Interviewer: What is the target?

Designer: Ribosome-binding factor A from a Deltaproteobacteria bacterium, a protein that helps the small ribosomal subunit mature. The site spans a helix near its C-terminus and a neighbouring strand and loop.

Interviewer: The target sequence is: MVHKFDRHVRVANLIREEIALLLSREVKDPKLQTVTITHVKVSRDLRRAQVFFSLMGTLKEREEAASSLKRAEGFIRRELGRSLHLKRIPALTFEYDDSYEKGMKIDALLKKLKEGGEDE

The starting minibinder, 65 residues long, is: SDYRLRALLRQYLPDPDHRETVFLLIKAARKGMLTADDVRAYFRYREDDFGLSEDQQEDLVAQVN

The predicted pose of the binder on its target:
Amino acid sequence: MVHKFDRHVRVANLIREEIALLLSREVKDPKLQTVTITHVKVSRDLRRAQVFFSLMGTLKEREEAASSLKRAEGFIRRELGRSLHLKRIPALTFEYDDSYEKGMKIDALLKKLKEGGEDE
Amino acid sequence: SDYRLRALLRQYLPDPDHRETVFLLIKAARKGMLTADDVRAYFRYREDDFGLSEDQQEDLVAQVN
Repeated sequence: MVHKFDRHVRVANLIREEIALLLSREVKDPKLQTVTITHVKVSRDLRRAQVFFSLMGTLKEREEAASSLKRAEGFIRRELGRSLHLKRIPALTFEYDDSYEKGMKIDALLKKLKEGGEDE
Repeated sequence: SDYRLRALLRQYLPDPDHRETVFLLIKAARKGMLTADDVRAYFRYREDDFGLSEDQQEDLVAQVN
């Protein structure tokens, strides 16, 4: 449950949903057609948002998608302004989300450490 | 000592299994097996389970050093 004093969390969820819709409907760039928005973090002052994305592809394709998203930042912010009733739309940065890949490897590491009986 | 880390874990994570998992995570990072960015990625990976705020995540990341 999100408390109402966590405004940056509510704004992050609104931004995530809206960017996902914009990418599915409005953006025809082939480099962006396989992009999924996975997570959004908004600063407490609501001035900046980190937008995490994933795609199935090479490192070069990830870099190209990040560049395309960066070029589209102004367009995306304008569309967010039209669809969201916010006093200010945060500046957006776009980053590849490697958390699933890393998370699985870290799960395996922690399991081995626990099975090895390592105490602190 | 691990006192500060355990205090934060008790404060931030009600589930004892989550406390143990994050304790091992931070200890592995202290040993150089994981970077601070790896720890942050793991918190994103487990976000639905842990429910840590960004401030709480950074408090725990600070325990790596």

How do they meet?

Designer: Binder helices 2 and 3 lie along the target helix, covering I106, L109 and L110, while helix 4 reaches target K41 and R44. Every structure and binding change here is a computational prediction, not an observation. Each mutant is compared with the baseline, the best design so far, and replaces it only by improving on it.

Interviewer: What happens with A28->S, A41->T and Y42->M?

Designer: The mutant is a much poorer predicted binder. Tyrosine 42 packs against target L110 and hydrogen-bonds to D107, and methionine does neither. Binder Y45 also loses its bond to D107. Positions 28 and 41 change little in their contacts, so I suspect the lost tyrosine, though it isn't isolated.

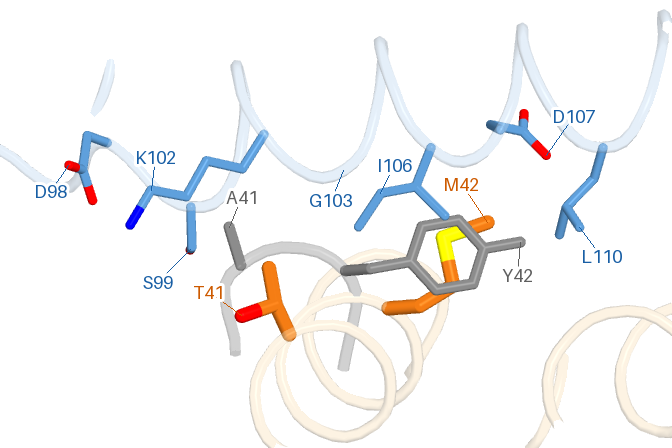
Y42->M and A41->T near target K102, I106 and D107, with old side chains gray, new ones orange and target residues blue. Only one of the repeated predictions is pictured each time, with dashes for its possible hydrogen bonds; the discussion ignores those that don't recur across predictions.

Interviewer: And K27->Y, in helix 2?

Designer: It comes out about level in the prediction. The lysine has no steady partner and the tyrosine only grazes target L113, so the ring seems to add little.

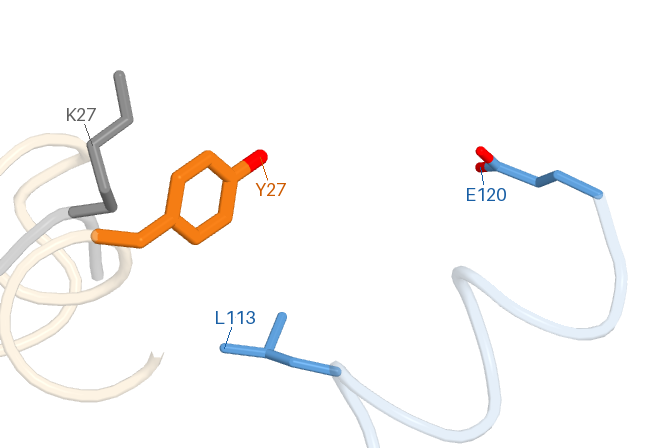
K27->Y with target L113 and E120.

Interviewer: What about A41->S, E47->Q and Q57->D?

Designer: This mutant is superior by the score and becomes the baseline. D57 forms a salt bridge with target K41, where glutamine had no steady contact. Q47 trades glutamate's hydrogen bond to target H39 for packing on H39 and K41 and a bond to the V40 backbone. Binder S41 hydrogen-bonds to target D98, and the backbone of binder R44, G51 and L52 gains bonds too. The credit can't be divided from this mutant alone.

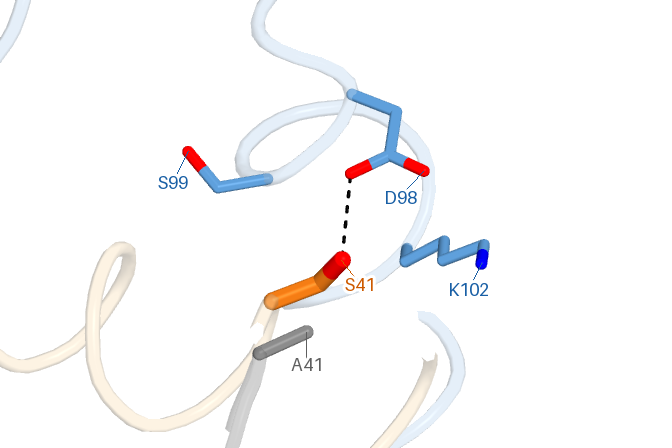
A41->S beside target D98, S99 and K102.

Interviewer: What does S41->A do on its own?

Designer: It is predicted to boost binding, so the baseline now has alanine again, with Q47 and D57. The bond to target D98 goes and packing on S99 returns, alongside K102. Apparently a snug methyl group is worth more here than a hydroxyl that must shed water to make its bond.

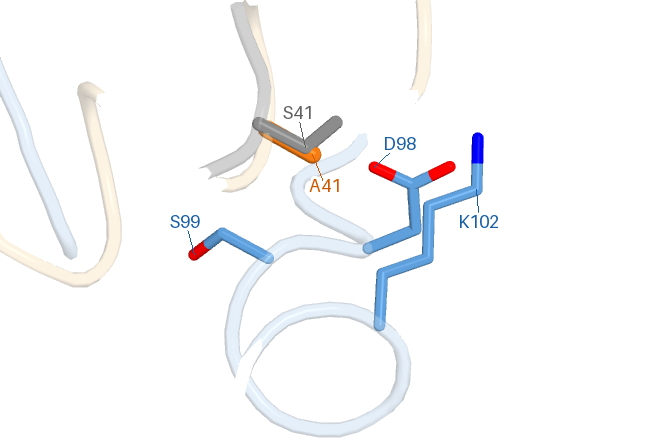
S41->A beside target D98, S99 and K102.

Interviewer: How do T21->S, A36->K and D57->Q fare?

Designer: They come out far behind in the prediction. Neutral Q57 loses the salt bridge to target K41, and binder R44 and Q47 lose contacts with target H39. Position 21 is only lightly engaged and 36 has no steady partner, which points toward the missing aspartate.

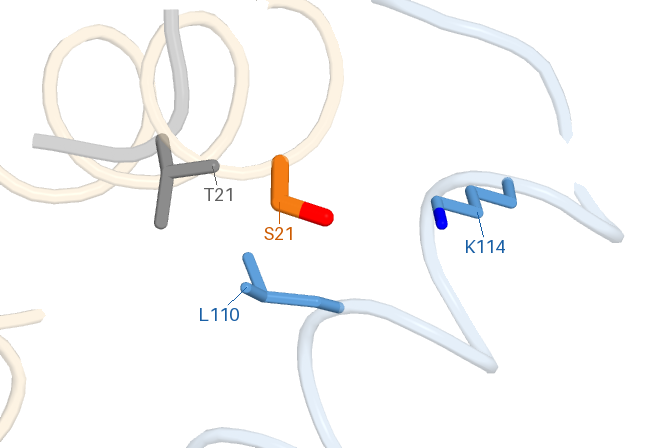
T21->S near target L110 and K114.

Interviewer: Take P14->G, Y42->A and Q47->N.

Designer: That mutant is far less likely to bind, by the model. Alanine 42 keeps target I106 but gives up D107 and L110. The shorter N47 bonds to target K41 instead of the V40 backbone, and glycine loses proline's packing on target H3. Any of these could contribute.

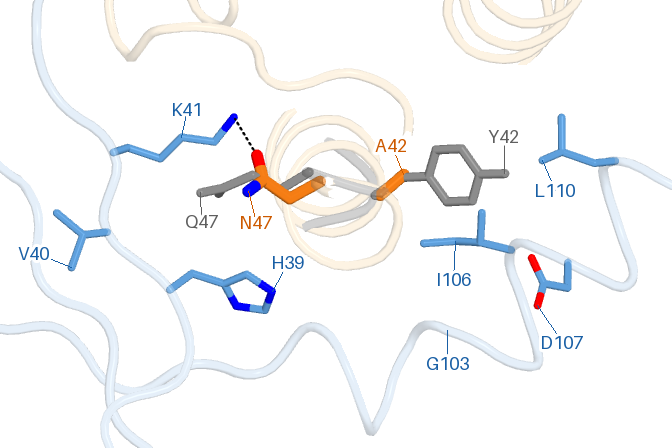
Y42->A and Q47->N with target H39, V40, K41, I106, D107 and L110.

Interviewer: What of L34->V, D37->E and D55->E?

Designer: The result is inferior by the score. Valine only skims target I106 and L109, which leucine packs against. E55 loses aspartate's salt bridge to target R48 and sits near the like-charged target D45. Position 37 stays marginal. Even conservative swaps seem costly where length matters.

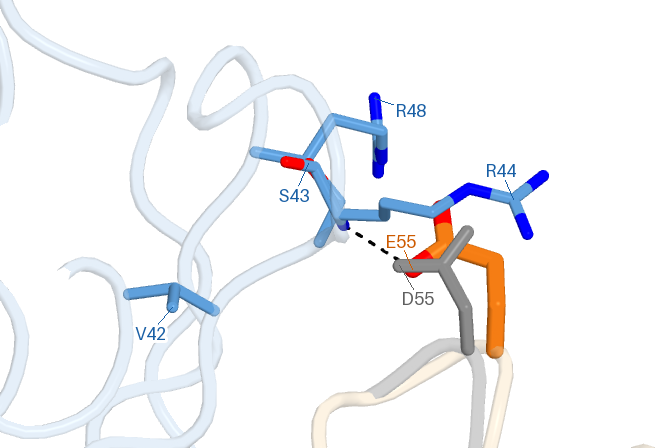
D55->E with target V42, S43, R44 and R48.

Interviewer: And T21->W?

Designer: Predicted binding is essentially unchanged. Threonine just brushes target L110, whereas tryptophan packs on L110 and K114, and binder L24 and M33 gain packing as well. The contacts don't explain why this brings no benefit.

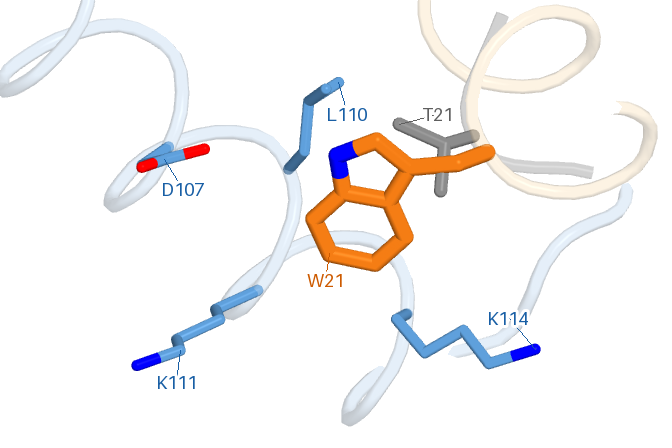
T21->W near target L110 and K114.

Interviewer: How about R46->E, G51->M and D55->N?

Designer: They are predicted to diminish binding sharply. E46 puts a negative charge near target D107. M51 loses glycine's backbone bond to target H8, perhaps because the loop needs glycine's flexibility. N55 bonds to target D6, leaving aspartate's partners S43, R44 and R48.

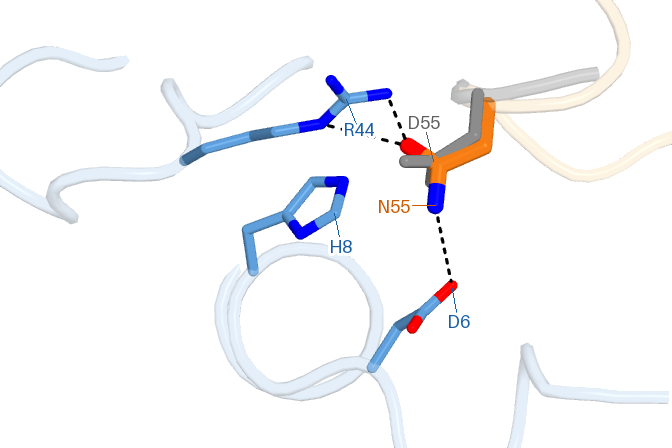
D55->N with target D6, H8 and R44, the old binder laid onto the new pose.

Interviewer: What follows from Y45->K, F50->T and E54->T?

Designer: The mutant is greatly inferior by the score, and the model can't place it reliably, so its contacts are unknown. In the baseline, Y45 lies on the target helix, F50's backbone bonds to target H3, and E54 pairs with target R48. All of those residues change at once.

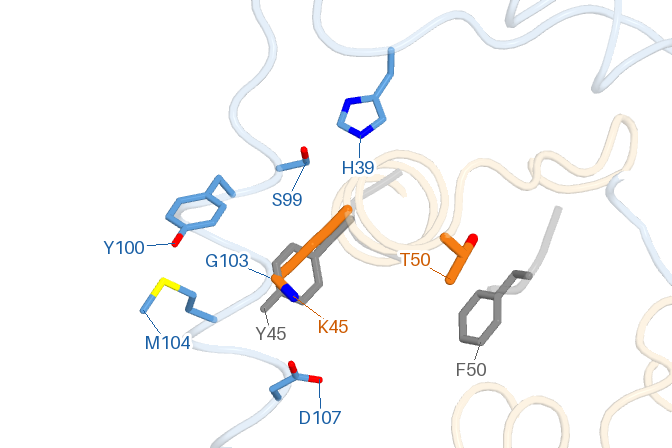
Y45->K and F50->T laid onto the earlier design's pose, with target H39, Y100, M104 and D107.

Interviewer: What about T21->E?

Designer: It is about as likely to bind as the baseline, by the model. Glutamate, like threonine, only grazes target L110. With tryptophan also neutral, this position looks tolerant.

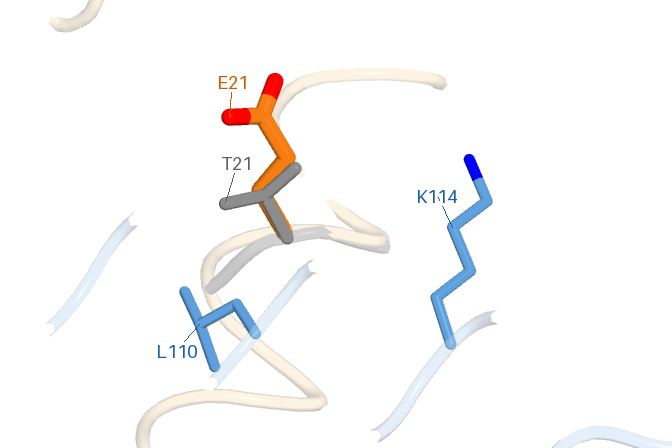
T21->E near target L110 and K114.

Interviewer: And Y45->T?

Designer: It falls far behind in the prediction. Tyrosine covers target S99, Y100, G103 and M104 and hydrogen-bonds to D107. Threonine keeps only S99, and the pose shifts. A new salt bridge from binder R46 to D107 doesn't compensate. This single mutation shows that Y45 matters, probably because its ring fills the space over the tiny G103.

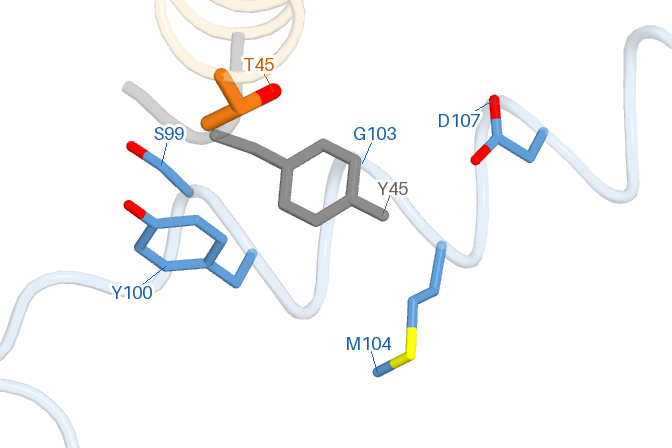
Y45->T with target S99, Y100, G103, M104 and D107.

Interviewer: How do L13->I, E20->G and F50->W do?

Designer: They make a poorer predicted binder. W50 loses phenylalanine's backbone bond to target H3 and merely brushes it. G20 drops a faint contact with target K114 and may loosen helix 2, while position 13 has no steady partner either way.

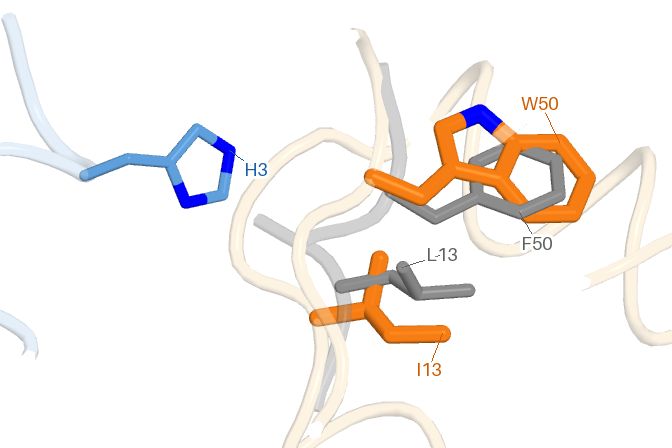
F50->W and L13->I, with target H3.

Interviewer: What about F50->M alone?

Designer: It is predicted to diminish binding. The bond to target H3 disappears, and binder D55 stops packing on target S43. Since that bond uses the backbone, phenylalanine may work indirectly, holding the end of helix 3 in place.

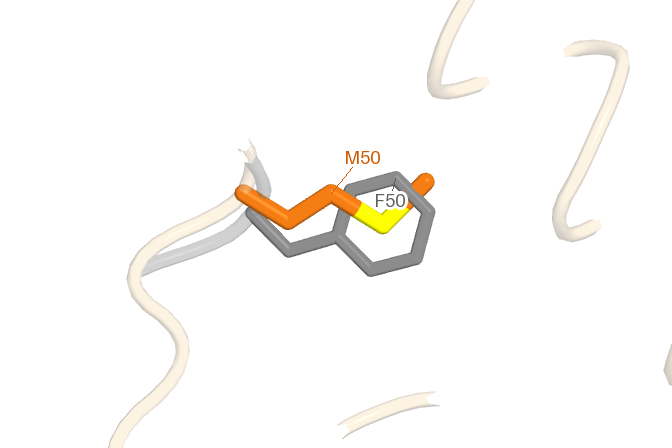
F50->M, with no target residue close enough to be drawn.

Interviewer: Consider L25->S, F50->N and E54->V.

Designer: This mutant is much less likely to bind, by the model. Serine gives up most of leucine's contact with target L110, and N50 loses the bond to H3. V54 keeps the backbone bond to target V42 and packs more widely, but cannot form the salt bridge to R48. The added packing evidently fails to offset the losses.

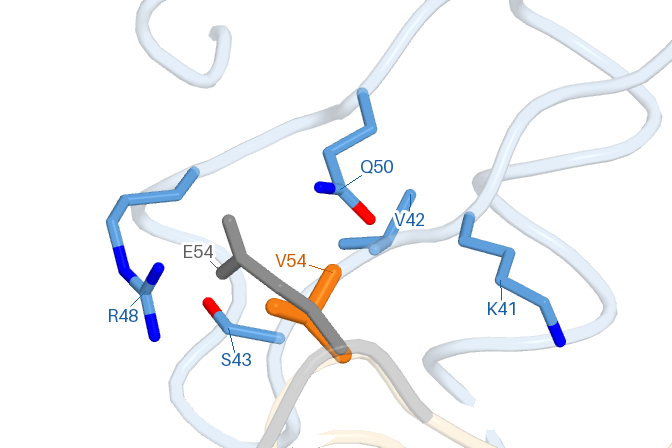
E54->V with target K41, V42, S43, R48 and Q50.

Interviewer: And E20->H, L24->V and Y45->R?

Designer: They come out behind in the prediction. R45 still packs on target S99 and G103 and forms a salt bridge with D107, but leaves Y100 and M104, and binder Y42 loses its bond to D107. V24 moves from target K114 to L110 and L113, and position 20 stays peripheral. A long side chain may partly stand in for tyrosine.

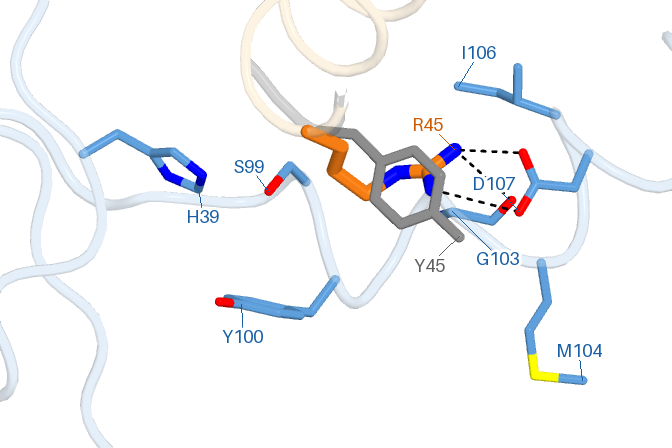
Y45->R with target S99, Y100, G103, M104 and D107.

Interviewer: What happens with K31->E, S53->D and D55->E?

Designer: The mutant is far inferior by the score. Serine 53 packs on target H8 and R44, whereas aspartate lands near the like-charged D6. E55 forms a salt bridge with target R44 instead of R48, and E31 loses lysine's light contact with the acidic target D119 and E120. Misplaced negative charge is a plausible cause.

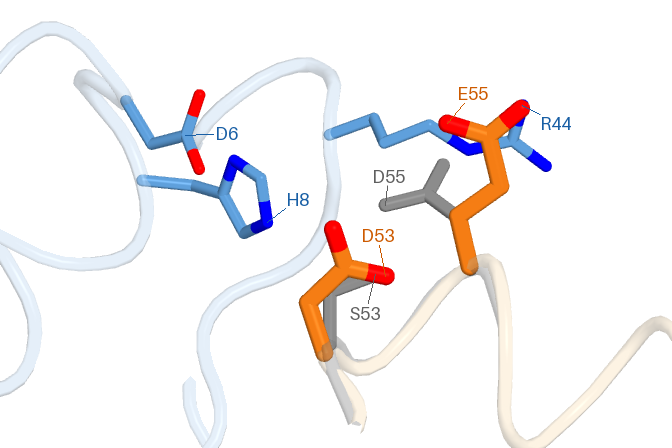
S53->D and D55->E with target D6, H8 and R44, the old binder laid onto the new pose.

Interviewer: Which design is best overall?

Designer: The one carrying just E47->Q and Q57->D. It is a far better predicted binder than the start, with a confidently modelled interface.

Its sequence is: SDYRLRALLRQYLPDPDHRETVFLLIKAARKGMLTADDVRAYFRYRQDDFGLSEDQDEDLVAQVN

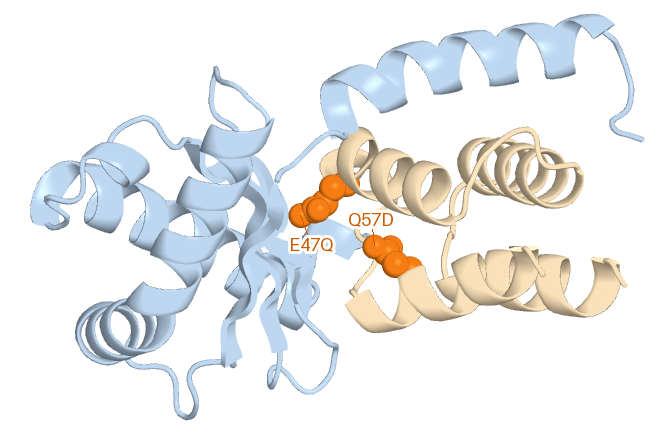
The final complex, target pale blue and binder pale orange, with side chains that differ from the start as orange spheres.

Interviewer: So what does this target want from a binder?

Designer: Along the target helix, the predictions favor tyrosines at binder 42 and 45, packing on the surface and bonding to D107, with alanine at 41 and leucines at 25 and 34 against the hydrophobic patch. Binder D38 pairs with target K102, and binder R44 with D97 and D98, though neither is varied.

Along the strand, they favor glutamine at 47 and acidic side chains at 54, 55 and 57, facing target R48 and K41, with the shorter aspartate at 55. Binder F50 and G51 appear to position the backbone for bonding. The evidence is firmest at 41, 45 and 50, where mutations occur singly.

They argue against shrinking the tyrosines, replacing F50, or putting acids near target D6, D45 or D107. Extra bulk at binder 21 or 27 brings no predicted gain.